User: The target is a PrcB C-terminal domain-containing protein from Polycladomyces.

Target sequence: MPERKESRGFKLITRRQEQRLPPSVFRWLSQYKKKKGAHLYDYDNRRYLLITLGEKPNAGYRLQLVKVEKGHNDTRIVVKVLSPAPGFVYPQIVTVPYLLAIVTGTPKVVDEATDALF

Starting minibinder: DEEEEDYTEEELRYARAIKREFGGSFDEFLRELRRALKEGEIEVVVQLGKKRYLFIYESLEQAARYARLFERLR

Modelled complex:
Amino acid sequence: MPERKESRGFKLITRRQEQRLPPSVFRWLSQYKKKKGAHLYDYDNRRYLLITLGEKPNAGYRLQLVKVEKGHNDTRIVVKVLSPAPGFVYPQIVTVPYLLAIVTGTPKVVDEATDALF
Amino acid sequence: DEEEEDYTEEELRYARAIKREFGGSFDEFLRELRRALKEGEIEVVVQLGKKRYLFIYESLEQAARYARLFERLR
Repeated sequence: MPERKESRGFKLITRRQEQRLPPSVFRWLSQYKKKKGAHLYDYDNRRYLLITLGEKPNAGYRLQLVKVEKGHNDTRIVVKVLSPAPGFVYPQIVTVPYLLAIVTGTPKVVDEATDALF
Repeated sequence: DEEEEDYTEEELRYARAIKREFGGSFDEFLRELRRALKEGEIEVVVQLGKKRYLFIYESLEQAARYARLFERLR
């Protein structure tokens, strides 16, 4: 079983699980997936979080979950944005790097490199 | 595995582009991806002539899911 950055109040949704989402959630995901940022959606007593880079011009862009930090009354979700590295070749295909999760509360999504809110 | 699910259009498009990019070297790419998975790595470098490709997956699960797709496309 692969290691997951899973904690109480945060659970990543895999691409396999994504195909089993309620239609309403899937429509929301489709609507917002290309809009860079962090988006929340409440449906059927669950809160969904979408973290997306939007459309990117090649496969050299990636979004990685680094960690989930639990504070006293908050949750911080730290992500890493990977850009094309010099000296490497990437398939030239439009991609939409994103992470999808079920969360509780209103987590803060933070870029690891800048410590800025996503 | 018979439990492999439908892939999204984006996954299929990506996998086909990779197969096209590597051409006759696709088996070498797949071997390197499988090696990386066994080592628990999500960053895969593949050298093809003078070109170096860097593939960075979101997770081991995503990489394994793509490896299964690539295998089916062989």

All structures and binding effects here are computed predictions, not measurements.

What does the binder mutation D to V at position 6 do?

Expert: Predicted affinity is essentially unchanged. In this binder loop, aspartate and valine both only graze target Q19. Binder D1 gains a salt bridge with target R16, without net benefit. The starting design remains the current lead.

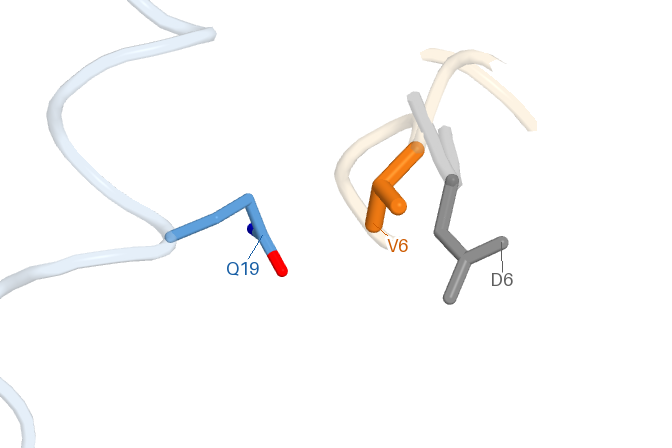
D to V at position 6 near target Q19, with the old side chain gray, the new one orange and target residues blue. Dashes in these pictures mark polar contacts in a single prediction; the description keeps to bonds found in a majority of the models.

User: What about F to S at position 55?

Expert: This mutant is predicted to bind more weakly. F55, in the binder's second strand, rests against target P91, while the serine mutant cannot be placed reliably. A small polar side chain probably cannot replace that hydrophobic contact.

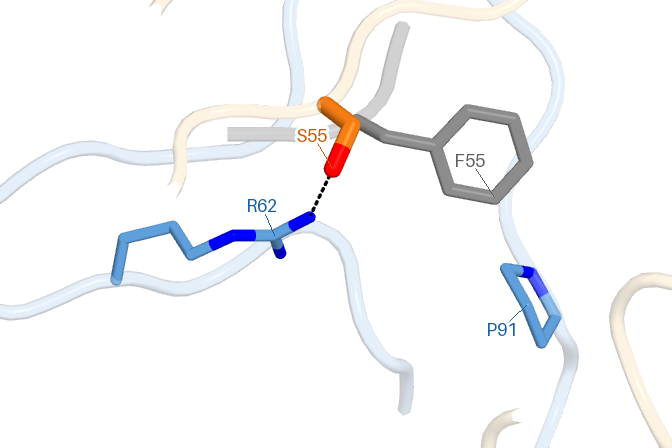
F to S at position 55, with target R62 and P91.

User: And E to Y at position 10?

Expert: Predicted affinity decreases sharply. E10, in the binder's first helix, forms a salt bridge with target K33. Tyrosine removes the charge and adds bulk, either of which could hurt, though the mutant's binding geometry is uncertain.

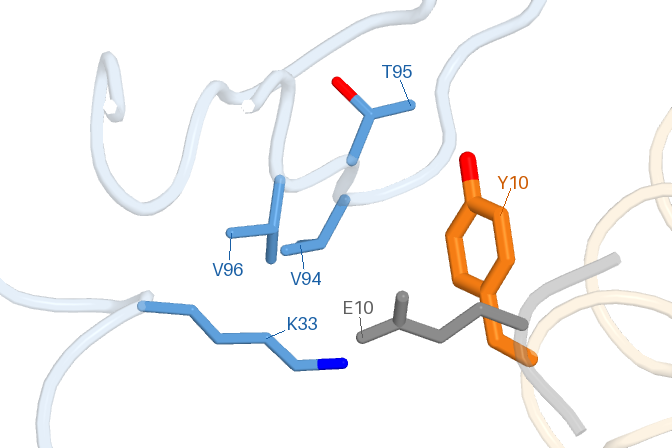
E to Y at position 10, with target K33, V94, T95 and V96.

User: How does E to D at position 61 fare?

Expert: Predicted binding stays about level. E61, in the binder's third helix, has no stable partner on the target. Aspartate forms a salt bridge with target R16, but the new pair brings no clear advantage, so the starting design is still the current lead.

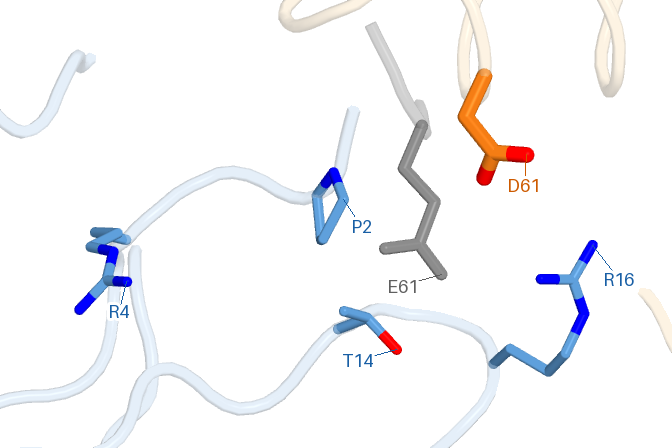
E to D at position 61, with target P2, R4, T14 and R16.

User: What happens with E to D at position 10?

Expert: The mutant is expected to be a stronger binder and becomes the current lead. Both acids pair with target K33. Aspartate is one methylene shorter, so it may hold the charge at a better distance or give up less flexibility on binding.

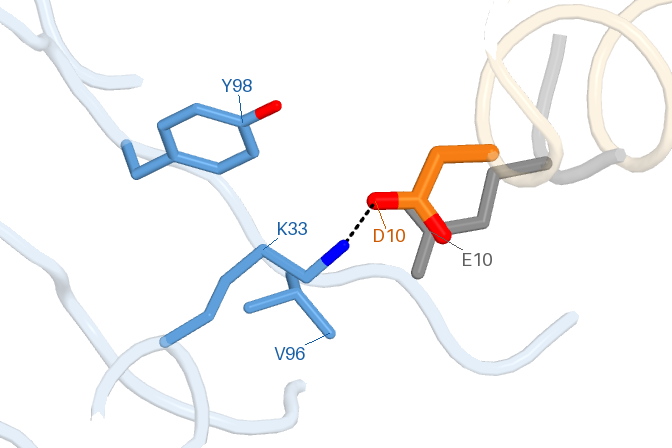
E to D at position 10, with target K33, V96 and Y98.

User: And E to M at position 58?

Expert: That is a large predicted loss. In the current lead, loop residue E58 forms a salt bridge with target R15. Neutral methionine cannot do so, which is a likely cause, although there is no dependable structure of the mutant complex to inspect.

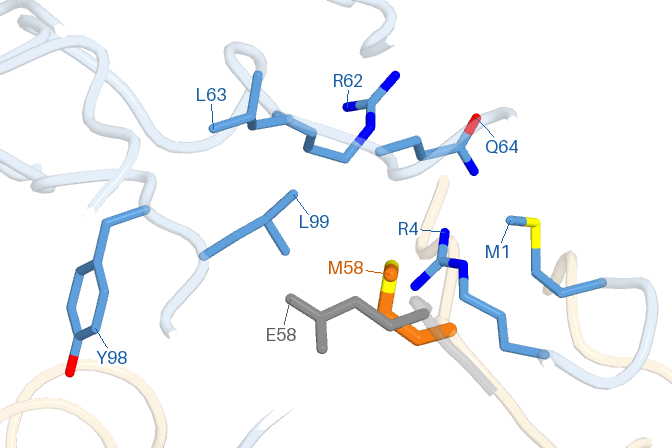
E to M at position 58, with target residues including R62, L63, Y98 and L99.

User: What does Q to K at position 62 do?

Expert: Predicted affinity decreases. Q62, in the binder's third helix, lightly brushes target R62, whereas lysine keeps no lasting contact. A positive charge may be unwelcome so near an arginine.

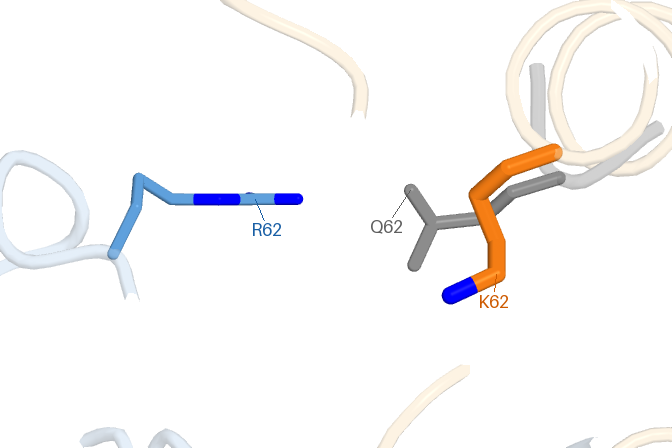
Q to K at binder position 62, with target R62.

User: How about R to Q at position 65?

Expert: This is expected to be a weaker binder. R65, in the binder's third helix, lies close to the like charge of target R16, but also leans against target R15. Glutamine only skims target R16. Other contacts disappear too: binder E5 with target R16, binder E11 with target R15, and binder E21 with target P91. These losses seem to outweigh any relief from repulsion.

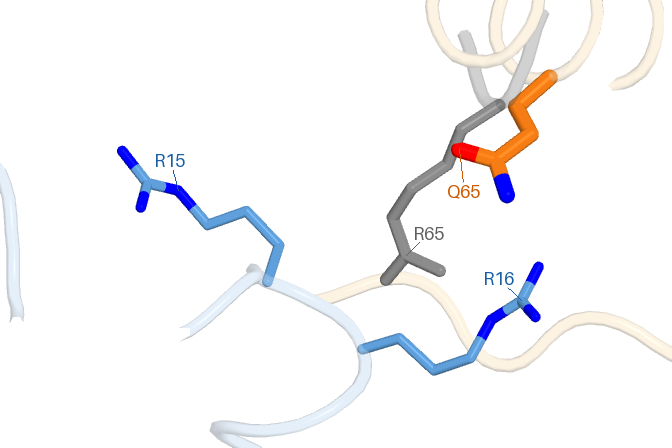
R to Q at position 65, with target R15 and R16.

User: And E to M at position 21?

Expert: Predicted affinity increases. E21, in the binder's first helix, sits against target P91, and methionine contacts both that proline and target Y90. A flexible nonpolar chain plausibly suits these rings better than a carboxylate does. The current lead now carries D10 and M21.

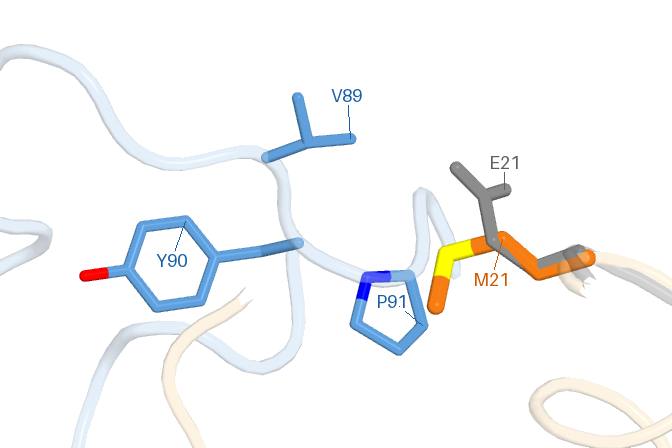
E to M at position 21, with target V89, Y90 and P91.

User: What comes of L to R at position 54?

Expert: The mutant is predicted to bind more weakly. L54, in the binder's second strand, lies against target F88 and Y90, and arginine retains only the F88 contact. Binder F55 gains contact with target P91, but that apparently does not make up for replacing a hydrophobic side chain with a charged one beside the aromatic rings.

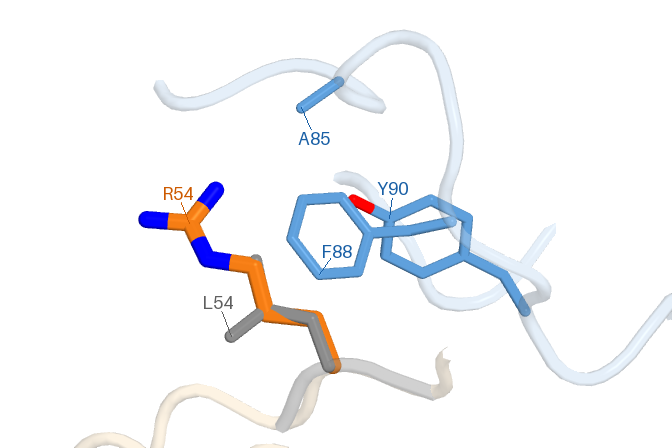
L to R at position 54, with target A85, F88 and Y90.

User: What about R to P at position 52?

Expert: Predicted affinity decreases steeply. Either residue, in the binder's second strand, touches target F88 and makes a backbone hydrogen bond with target V89. Binder Y14 loses contact with target A59, while binder L54 gains a backbone hydrogen bond with target V89 and binder F55 meets target P91. These changes do not explain so large a loss. Proline's constrained backbone may strain the strand.

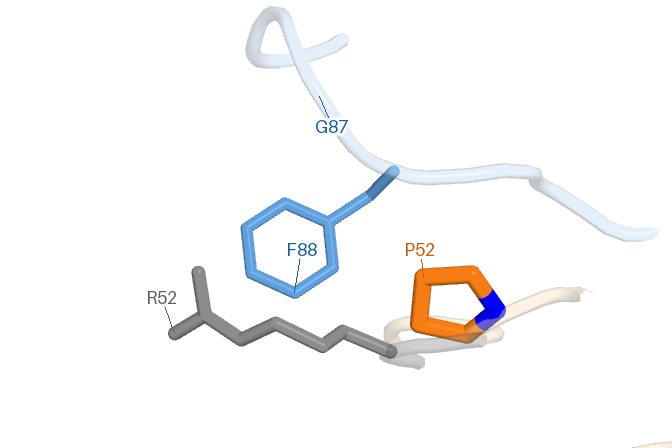
R to P at position 52, with target G87 and F88.

User: And A to I at position 17?

Expert: This is expected to be a much weaker binder. A17, in the binder's first helix, nestles against target I93, and the mutant has no well-defined placement on the target. The space may fit a methyl group but not a larger, branched side chain.

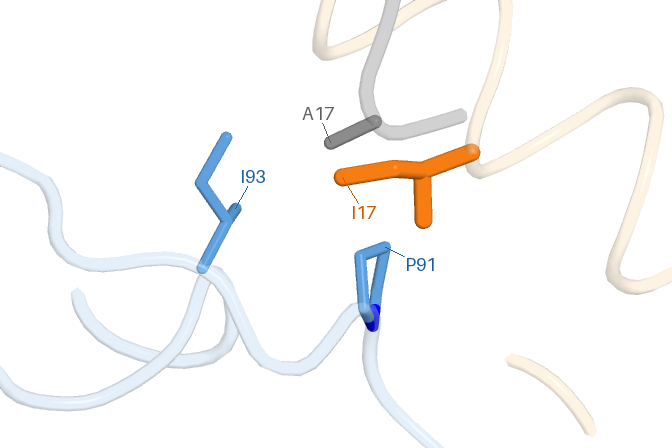
A to I at position 17, with target P91 and I93.

User: How does E to R at position 58 fare?

Expert: It gives a large predicted loss. The binder's acidic partner for target R15 becomes a like charge, and the bound arrangement turns uncertain. Since methionine also does badly here, losing the acid is probably damaging even without repulsion.

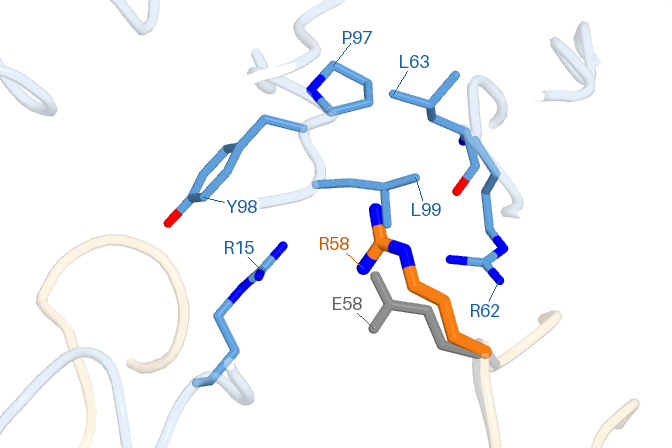
E to R at position 58, with the mutant overlaid on the earlier design's pose, near target residues including R15, R62 and Y98.

User: What does D to W at position 10 do?

Expert: The mutant is predicted to bind far more weakly. Tryptophan lies against target I93 and T95, but the salt bridge with target K33 is gone. Binder E11 also loses contact with target R15, binder R13 loses its hydrogen bond to the backbone of target V94, and binder R68 is no longer near target R16. Together with the tyrosine result, this suggests that aromatic bulk cannot stand in for the acid.

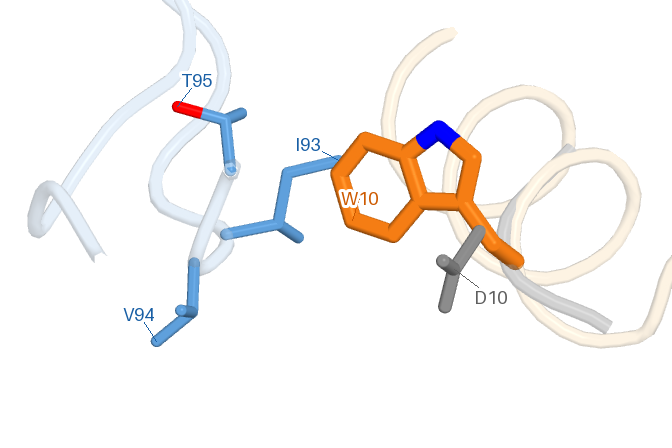
D to W at position 10, with the old binder overlaid on the new pose, near target I93, V94 and T95.

User: And F to I at position 55?

Expert: Predicted affinity hardly changes. F55 has no persistent target contact in the current lead, whereas isoleucine meets target P91 and the binder shifts. Binder Y14 gains contact with target I93, binder E43 a salt bridge with target R62, and binder L54 a backbone hydrogen bond with target V89. In exchange, binder D10, E11 and R13 lose their links to target K33, R15 and V94, respectively. The changes appear to cancel, and the current lead keeps F55.

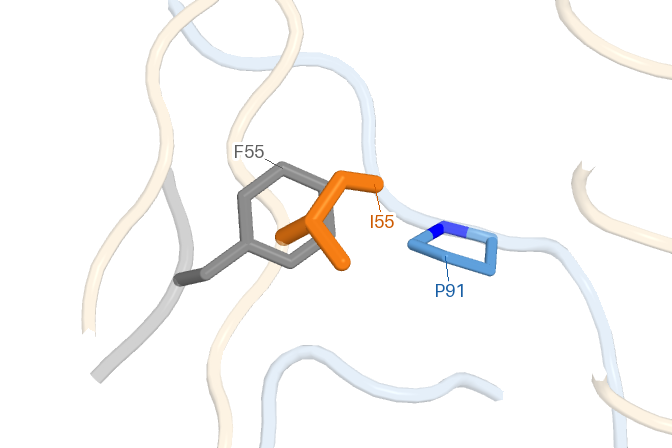
F to I at position 55, with target P91.

User: What about I to V at position 18?

Expert: This is a predicted gain, and the mutant becomes the current lead. I18, in the binder's first helix, presses against target P91, while valine scarcely reaches it. Reduced contact does not itself explain the gain, though a smaller side chain might let its neighbours settle better.

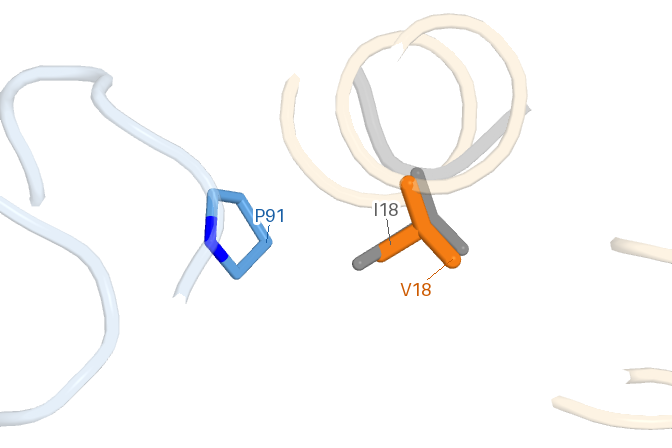
I to V at position 18, with target P91.

User: Which design is best overall?

Expert: It is the one combining E to D at position 10, I to V at position 18 and E to M at position 21. It is predicted to bind much more tightly than the starting design, and its interface is modelled with confidence.

Final sequence: DEEEEDYTEDELRYARAVKRMFGGSFDEFLRELRRALKEGEIEVVVQLGKKRYLFIYESLEQAARYARLFERLR

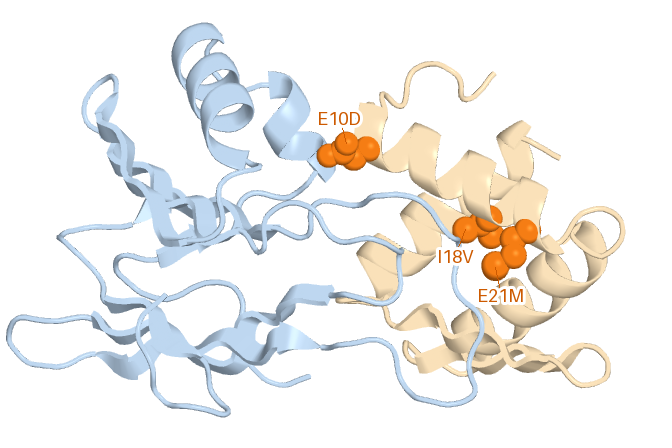
The whole final complex, with the target pale blue, the binder pale orange and side chains that differ from the start as orange spheres.

User: What does this target want from a binder?

Expert: The predictions favor closely fitted, mostly nonpolar contact along the target stretch from F88 to I93. Binder V45, R52 and L54 cover target F88, while binder K51 and Y53 meet target V89, which also hydrogen bonds to the backbone of binder R52. Leucine is preferred to arginine at position 54, and position 55 accepts phenylalanine or isoleucine. In the binder's first helix, size seems to matter: alanine at 17 against target I93, valine at 18, and the longer methionine at 21 against target Y90 and P91.

Around that patch, the predictions favor acids facing the target's basic residues. Binder position 10 does best with aspartate opposite target K33. Position 58 favors glutamate, which pairs with target R15 in earlier designs and target R62 in the final one. Charge is not the whole story, since arginine is preferred to glutamine at binder position 65 despite nearby target R16.

On the binder, the predictions argue against aromatics at 10, added bulk at 17, proline at 52, serine at 55, loss of the acid at 58 and lysine at 62.